# A nanobody for a bacterial deformylase, swap by swap

An exposed tryptophan on a helix is the landmark of this site: a broad, greasy, aromatic surface at the edge of a patch otherwise rich in charge. The target is formylmethionine deformylase from Coriobacteriales, possibly one domain of it. The binder is a nanobody, which makes contact mainly through three loops, CDR1 to CDR3. Structures and outcomes alike are computed; nothing here has been tested at the bench.

Target sequence: MVCDLVKDRAELTKAAQPATAEDSAVAQDVEDTLASLDDASCLAANQIGYPKAIGAYRDNRGRIHVLFNPAITSKMQPFKTQEGCLTKDEPSRVTRYRRIRVSYDALEAGKLVHHEKAFGDWYAEMVQHIVDHIAGAYV

Starting nanobody: QVQLVESGGGLVQAGGSLRLSCAASGFTVSDYWMAWYRQAPGKEREWVAAIGPFGIETKYADSVKGRFTISRDNAKNTVYLQMNSLKPEDTAVYYCYVLLGDDYWGQGTQVTVSA

Modelled complex:
Amino acid sequence: MVCDLVKDRAELTKAAQPATAEDSAVAQDVEDTLASLDDASCLAANQIGYPKAIGAYRDNRGRIHVLFNPAITSKMQPFKTQEGCLTKDEPSRVTRYRRIRVSYDALEAGKLVHHEKAFGDWYAEMVQHIVDHIAGAYV
Amino acid sequence: QVQLVESGGGLVQAGGSLRLSCAASGFTVSDYWMAWYRQAPGKEREWVAAIGPFGIETKYADSVKGRFTISRDNAKNTVYLQMNSLKPEDTAVYYCYVLLGDDYWGQGTQVTVSA
């Protein structure tokens, strides 16, 4: 289901709870909502009102990848930049890392399956933005 | 070497229009969020508008929504701020801004809106 975006800072700054396979409906709402937003590259569940550790990003072929419980396990090559966000007017000043490794789960045949993957450049920035929302950072 | 050069400021009567330009060199404007800020005498610098990388996503401060339009011309590596329905409270020095490792500001261009 496509959901409305949450813009309330108090709601956006609450840290999300861990997600389980029982949160598959939340993951579907995140995916459907991101798919409906032509100019958006990523979305976290709390931006649509669910305080769960779920986010999604769009790849360069338009496919959407849903991450459960993403955590950054290593990071290199910091740089400072501004990032805009769907749920905040003024772009945020952030430090991002050009190379990261991320631990996460993916929903496969009704079960969460663990993955670890390296992300670079634009995708690294998107995953870091998702992890910030999950942690309750106002970005 | 990163440089931002603003132009297009001037004196205009209330209700008038101006178009500001920010010519950038040393980086590609479509790779980063670019922003306009302004500073009135005796006030803190405030954010006005921003335009995102790769796409056409734009954001505006509430005080300028519906009156100002940020845009860019990637071929000229230039960002614009079209200012319509100008008010005396829009009087300020306008600055182009990018954050890429460090903060980079232009020299600013004066906009004065007379009653």
């Amino acid at each position: 289901m496509v959901c409305d975006l949450v813009k309330d800072r108090a709601e956006l700054t609450k840290a999300a709870q861990p997600a389980t396979a029982e949160d598959s409906a939340v993951a579907q709402d995140v995916e459907d909502t991101l798919a409906s937003l032509d100019d958006a590259s990523c979305l976290a569940a709390n931006q649509i009102g669910y305080p769960k550790a779920i986010g999604a990003y769009r790849d360069n072929r338009g496919r959407i990848h849903v991450l459960f419980n993403p955590a950054i396990t290593s990071k290199m090559q910091p740089f400072k930049t501004q990032e805009g966000c769907l749920t905040k007017d003024e772009p945020s000043r952030v430090t991002r890392y050009r190379r990261i490794r991320v631990s996460y789960d993916a929903l496969e045949a009704g079960k969460l399956v663990h993955h670890e993957k390296a992300f670079g450049d634009w995708y690294a920035e998107m995953v870091q933005h998702i992890v910030d929302h999950i942690a309750g950072a106002y970005v | 070497q990163v440089q931002l050069v603003e132009s297009g400021g001037g004196l205009v009567q209330a209700g008038g229009s101006l178009r500001l330009s920010c010519a950038a060199s040393g980086f590609t404007v479509s790779d980063y969020w670019m922003a306009w800020y302004r500073q009135a005498p005796g006030k803190e610098r405030e954010w006005v508008a921003a335009i995102g990388p790769f796409g056409i996503e734009t954001k505006y401060a509430d005080s300028v929504k519906g009156r100002f339009t940020i845009s860019r011309d990637n071929a000229k590596n230039t960002v614009y701020l079209q200012m319509n329905s100008l008010k005396p409270e829009d009087t300020a020095v306008y600055y182009c801004y990018v954050l890429l490792g460090d903060d980079y500001w232009g020299q600013g261009t004066q906009v004065t809106v007379s009653a």

The landmark is W122. In the starting model, the binder's F54 packs on it. Nearby, the binder's W33, W47 and A50 cover the target's P91, while its K59 reaches the backbone of C85 and K88. On the other side, Y97, L99, G101 and D103 of CDR3 meet the target strands around K80 and R93.

Each swap below is made on the best design so far. Try to guess each answer before reading it.

## D31K with D103E

What happens when CDR1 takes D31K and CDR3 takes D103E?

Prediction: the modelled interaction gets stronger, and both swaps are carried forward. D103 forms a salt bridge with the target's R93, and E103 keeps it. Position 31 has no steady target contact before or after. The contacts don't show which swap brings the gain.

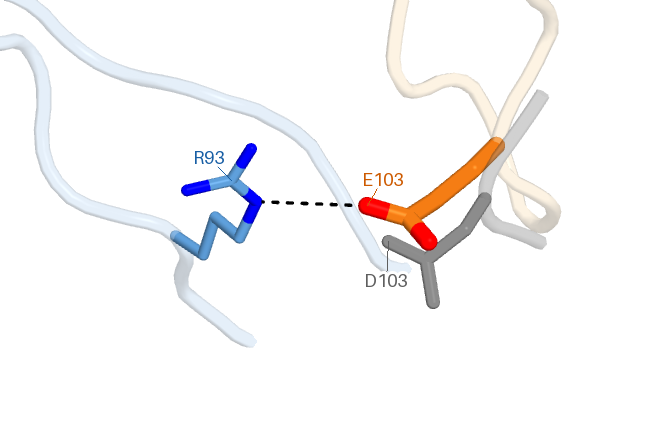
Close-up of D103E beside the target's R93, with the old side chain gray, the new one orange and target residues blue. Only one of the repeated predictions is pictured each time, with dashes for its possible hydrogen bonds; some don't hold up in repeat predictions, and the text doesn't count them.

## P53K with G101E

What do two charged residues do, P53K in CDR2 and G101E in CDR3?

Prediction: binding is far weaker in the model, so neither swap is kept. P53 had packed on W122, and G101 had paired backbone to backbone with K80. With both changed, the model finds no reliable pose. Trading apolar proline for charged lysine beside W122 may contribute, but the two effects can't be separated.

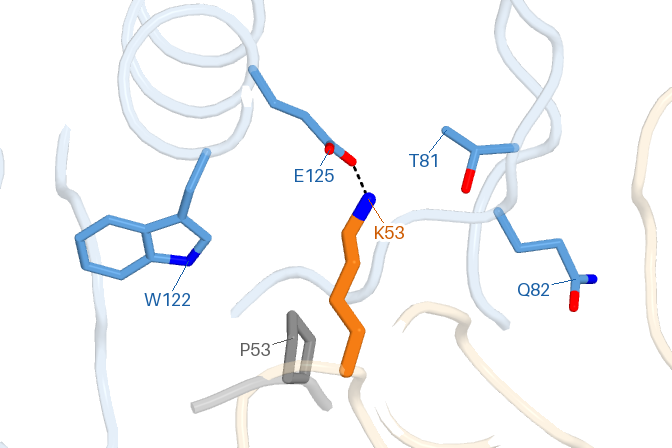
Close-up of P53K, with the target's T81, Q82, W122 and E125.

## F54I with I56V

Can CDR2 change two apolar residues for other apolar ones, F54I and I56V?

Prediction: this design ranks better, and I54 and V56 join the best design so far. I54 still packs on W122, and V56, like I56, only grazes D39. Both swaps preserve apolar character, which probably suits the tryptophan, though the contacts don't explain the improvement itself.

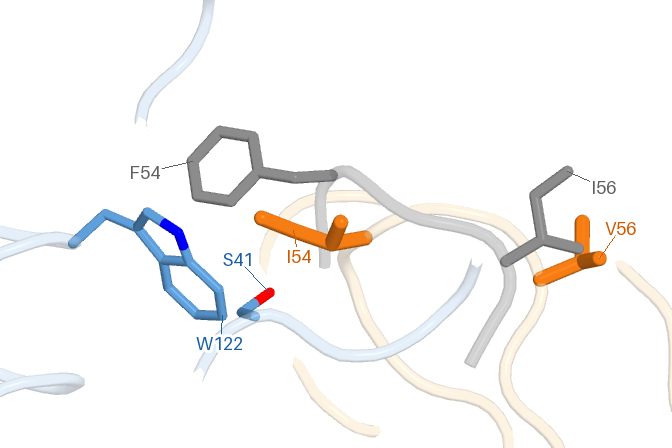
Close-up of F54I and I56V, with the target's S41 and W122.

## G52F

How does the base of CDR2 take a large aromatic ring, G52F?

Prediction: the swap is far inferior by the score, and G52 stays. Glycine has no steady target contact here, yet with F52 the model loses its dependable pose. The likely reason is size: a phenylalanine needs room that a glycine does not.

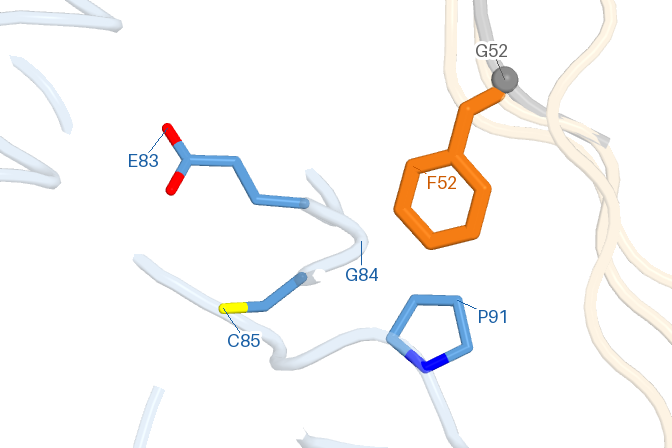
Close-up of G52F laid onto the earlier design's pose, with the target's E83, G84, C85 and P91.

## W33Y with G101D

What if CDR1 takes W33Y while CDR3 takes G101D?

Prediction: the pair is expected to impair binding severely, and the best design so far is unchanged. W33 had covered Q82, E83, G84 and P91, and G101 had its backbone pairing with K80. No trustworthy pose remains to show what replaces them. Tyrosine's smaller surface could matter, but so could the new charge at 101.

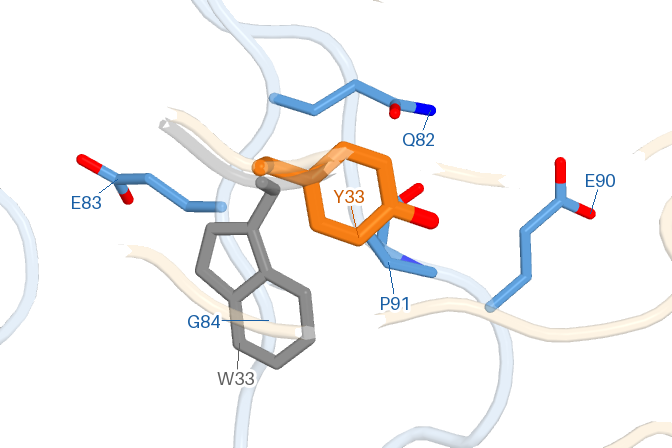
Close-up of W33Y laid onto the earlier design's pose, with the target's Q82, E83, G84, E90 and P91.

## G55W with Y97I

Does a tryptophan at the tip of CDR2, G55W, go well with an isoleucine in CDR3, Y97I?

Prediction: the modelled interaction gets much weaker, and both swaps are dropped. G55 had no steady contact to lose, but Y97 packed on Q82 and R93 and hydrogen-bonded to R93. Isoleucine's side chain cannot make that hydrogen bond, a plausible part of the loss. The bulk of W55 remains an equally open suspect, as the model gives no firm pose.

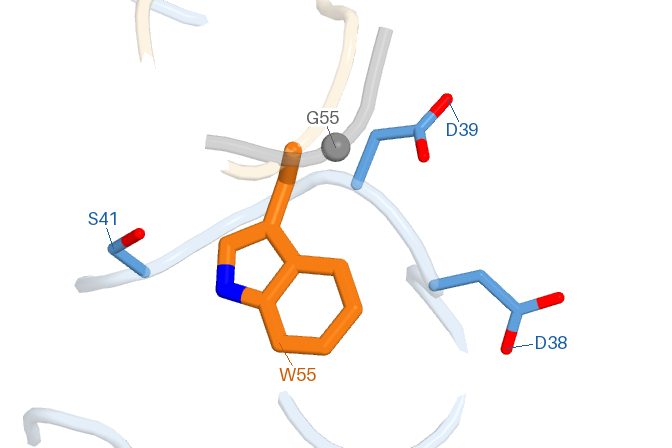
Close-up of G55W laid onto the earlier design's pose, with the target's D38, D39 and S41.

## K59E

What follows from reversing a charge at the end of CDR2, K59E?

Prediction: this lone swap ranks far worse, so K59 remains. Its side chain had hydrogen-bonded to the backbone of C85 and K88 and packed on D89. With E59 the pose is no longer dependable. Like charges offer a probable reason, since glutamate would sit near the acidic D89.

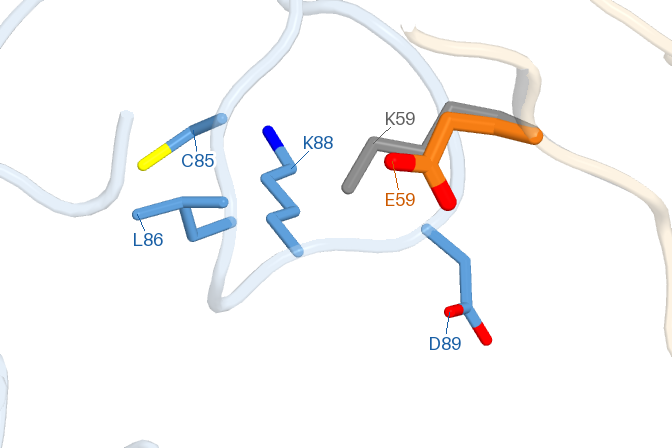
Close-up of K59E laid onto the earlier design's pose, with the target's C85, L86, K88 and D89.

## L100E with G101R

Can neighboring CDR3 positions both carry charge, as L100E and G101R?

Prediction: binding is much weaker by the model's reckoning, and neither swap is kept. L100 made only glancing contact with K80, while G101 paired with K80 through the backbone. The new pose is too uncertain to interpret. R101 would add positive charge near K80, a possible source of repulsion, but L100E is not tested alone.

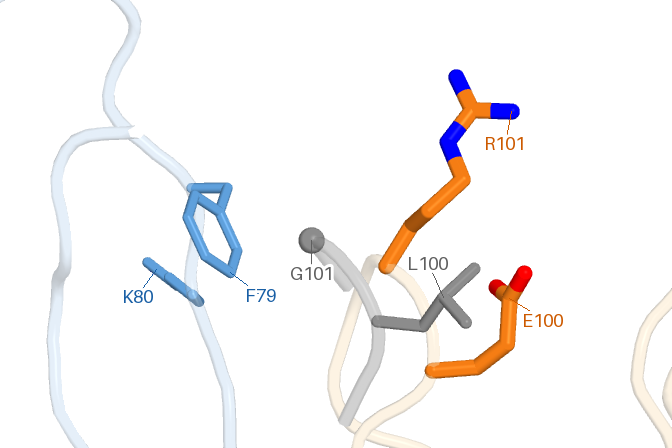
Close-up of L100E and G101R, with the target's F79 and K80.

## Y97W with L99A

What if CDR3 gains a larger ring at one position, Y97W, and loses bulk at another, L99A?

Prediction: the design is far inferior by the score, and Y97 and L99 both stay. Y97 had packed on Q82 and R93 and hydrogen-bonded to R93. L99 had packed on K80, T81, Q82 and R93, with a backbone hydrogen bond to T81. Alanine offers much less surface for such packing, a likely contributor, but the shared loss of a reliable pose hides each swap's share.

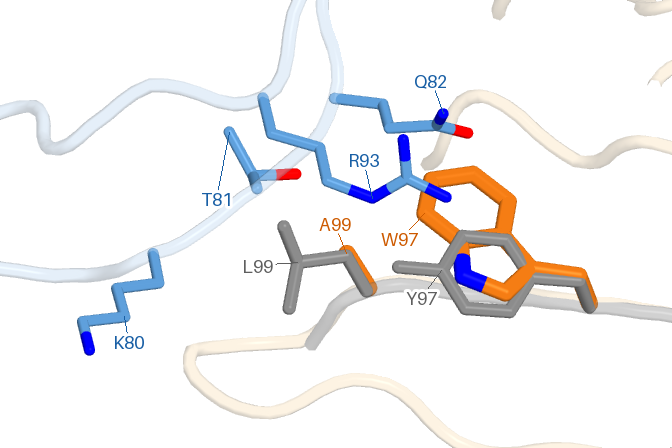
Close-up of Y97W and L99A laid onto the earlier design's pose, with the target's K80, T81, Q82 and R93.

## W33V with G55I

What happens when CDR1 gives up a large ring, W33V, and CDR2 gains a branched apolar side chain, G55I?

Prediction: the pair is expected to improve binding, and both swaps enter the best design so far. V33 keeps Q82 and P91 but releases E83 and G84. I55, where glycine had no steady contact, now packs on C42, E83 and H129 and makes backbone hydrogen bonds to S41. I54 also gains E125, and V56 gains G84 and C85, while K59 loses the backbone of K88. The added apolar surface of I55 probably helps, though W33V is not isolated.

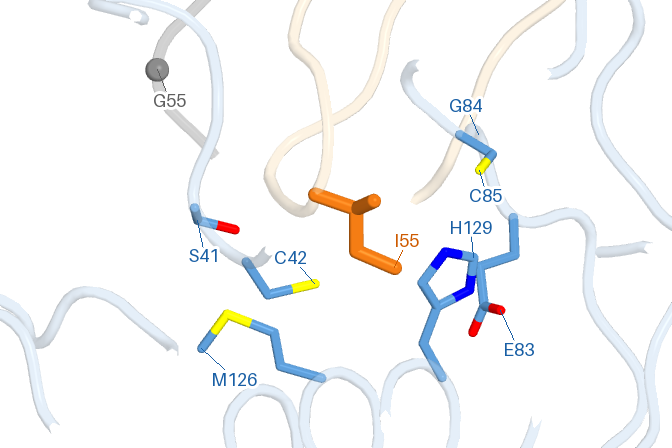
Close-up of G55I, with the old binder laid onto the new pose and the target's S41, C42, E83, G84, C85, M126 and H129.

## Y32F with I55N

Does CDR1 tolerate losing a hydroxyl, Y32F, while CDR2 takes a polar side chain, I55N?

Prediction: this design ranks worse, so Y32 and I55 return. N55 hydrogen-bonds through its side chain to the backbone of S41 and C42 and packs on C42, C85 and L86, but it gives up E83 and H129. F32 loses Y32's packing on F79. Elsewhere, Y37 drops its hydrogen bond to E90, and E57 its backbone pairing with D39. New polar contacts do not appear to repay the combined losses.

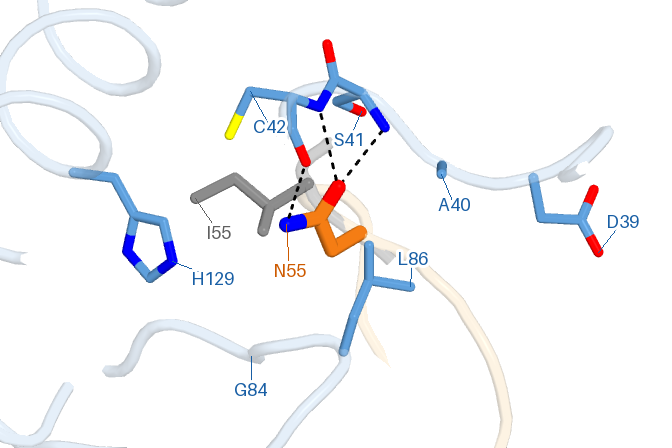
Close-up of I55N, with the target's D39, A40, S41, C42, G84, L86 and H129.

## I55Y with E103D

Can CDR2 use an aromatic ring, I55Y, while CDR3 returns to a shorter acid, E103D?

Prediction: the modelled interaction gets weaker, and neither swap is adopted. Y55 packs on S41 and W122 but loses the backbone bonds to S41 and the packing on C42, E83 and H129. D103 keeps the salt bridge with R93. Y37 also loses hydrogen bonds to E90 and R93. The larger, more polar tyrosine seems a poorer fit than isoleucine, but E103D may share the blame.

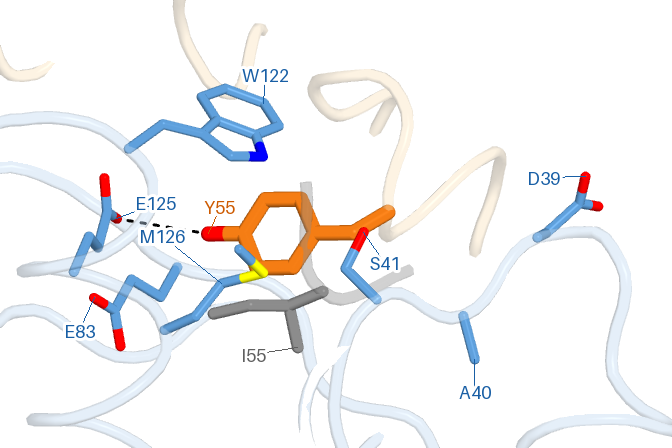
Close-up of I55Y, with the target's D39, A40, S41, E83, W122, E125 and M126.

## E103W

What if the CDR3 acid becomes a large aromatic residue, E103W?

Prediction: alone, this swap is expected to impair binding badly, and E103 stays. E103 had a salt bridge with R93; W103 leaves the model without a firm pose. Tryptophan has no negative charge to offer the arginine, which is the simplest likely explanation.

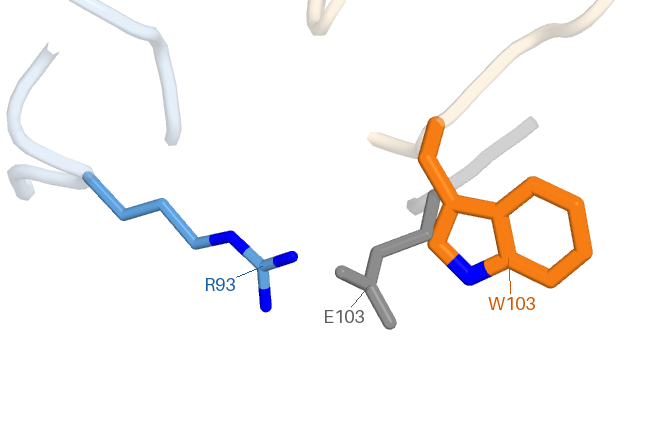
Close-up of E103W, with the target's R93.

## G101N

How does CDR3 respond to a small polar side chain, G101N?

Prediction: the swap is superior by the score, and N101 is carried forward. The backbone pairing with K80 remains. The new side chain adds a hydrogen bond to K80's backbone and packing on F79, while L99 lets go of Q82. Asparagine, polar but uncharged, probably gains more here than the loop gives up.

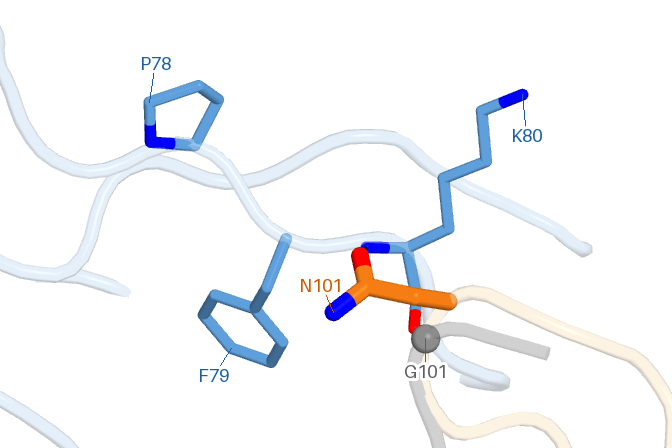
Close-up of G101N, with the target's P78, F79 and K80.

## I54N with Y97R

What if CDR2 takes a polar residue, I54N, and CDR3 a positive one, Y97R?

Prediction: predicted binding is far weaker, and both swaps are rejected. I54 had packed on W122, E125 and M126; Y97 had packed on Q82 and R93 and hydrogen-bonded to R93. The pose can no longer be trusted. Polar asparagine is probably a poor match for W122, but arginine facing R93 could be just as harmful.

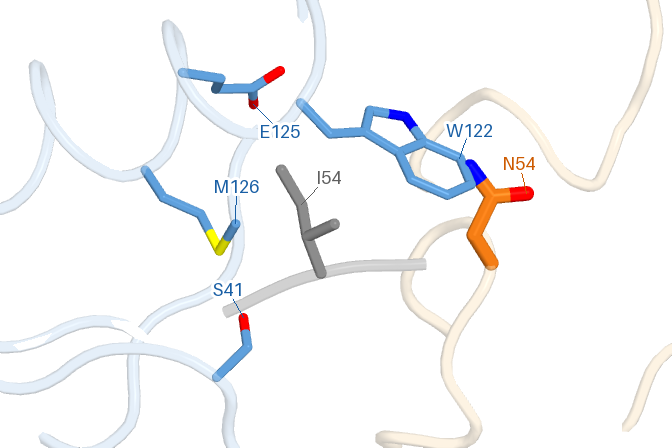
Close-up of I54N laid onto the earlier design's pose, with the target's S41, W122, E125 and M126.

## K31S with V56F

Does CDR2 have use for a bigger apolar residue, V56F, alongside K31S in CDR1?

Prediction: the design ranks far worse, so K31 and V56 are retained. Position 31 merely brushes W122 either way. V56 had packed on G84, C85 and L86; F56 keeps only G84. I55 loses one of its backbone bonds to S41, and E57 its pairing with D39. Y32 gains F79 and I55 gains G84, without rescuing the design. The ring may simply be too large.

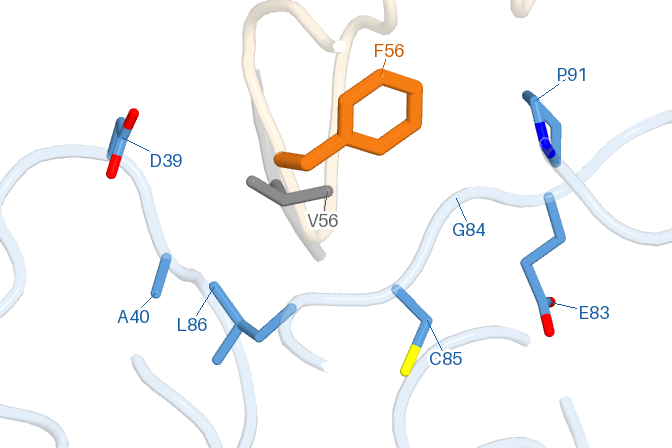
Close-up of V56F, with the target's D39, A40, E83, G84, C85, L86 and P91.

## The final design

The overall best is the design with N101, predicted to bind far more strongly than the start. It carries D31K, W33V, F54I, G55I, I56V, G101N and D103E, and its interface is modelled with confidence.

Final nanobody: QVQLVESGGGLVQAGGSLRLSCAASGFTVSKYVMAWYRQAPGKEREWVAAIGPIIVETKYADSVKGRFTISRDNAKNTVYLQMNSLKPEDTAVYYCYVLLNDEYWGQGTQVTVSA

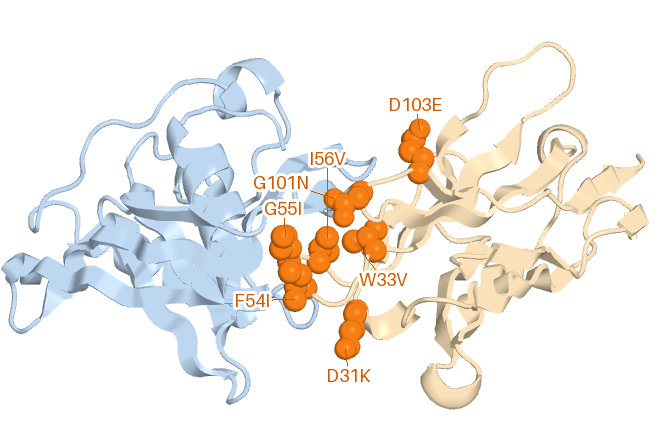
The whole final complex, target pale blue and binder pale orange, with side chains that differ from the start as orange spheres.

## What this target wants from a binder

The predictions favor a CDR2 of compact, apolar side chains. Position 54 should be apolar to meet W122; isoleucine serves well. Isoleucine is also the best choice seen at 55, against C42, E83 and H129, while asparagine, tyrosine and tryptophan all fare worse, though always with a partner swap. Valine suits 56 beside G84, C85 and L86. Keep glycine at 52 and lysine at 59, where single swaps give the clearest warnings against bulk and reversed charge.

In CDR3, they favor an acid at 103 for R93; whether glutamate beats aspartate is unsettled. Asparagine at 101 is the clearest single gain, whereas glutamate, aspartate and arginine there all appear in failed pairs. Tyrosine at 97 and leucine at 99 are best left alone, although their replacements were never tried singly.

In CDR1, valine at 33 works alongside I55, but its own contribution is unknown. Above all, avoid spending an established contact on size or charge that the surface has no evident place for.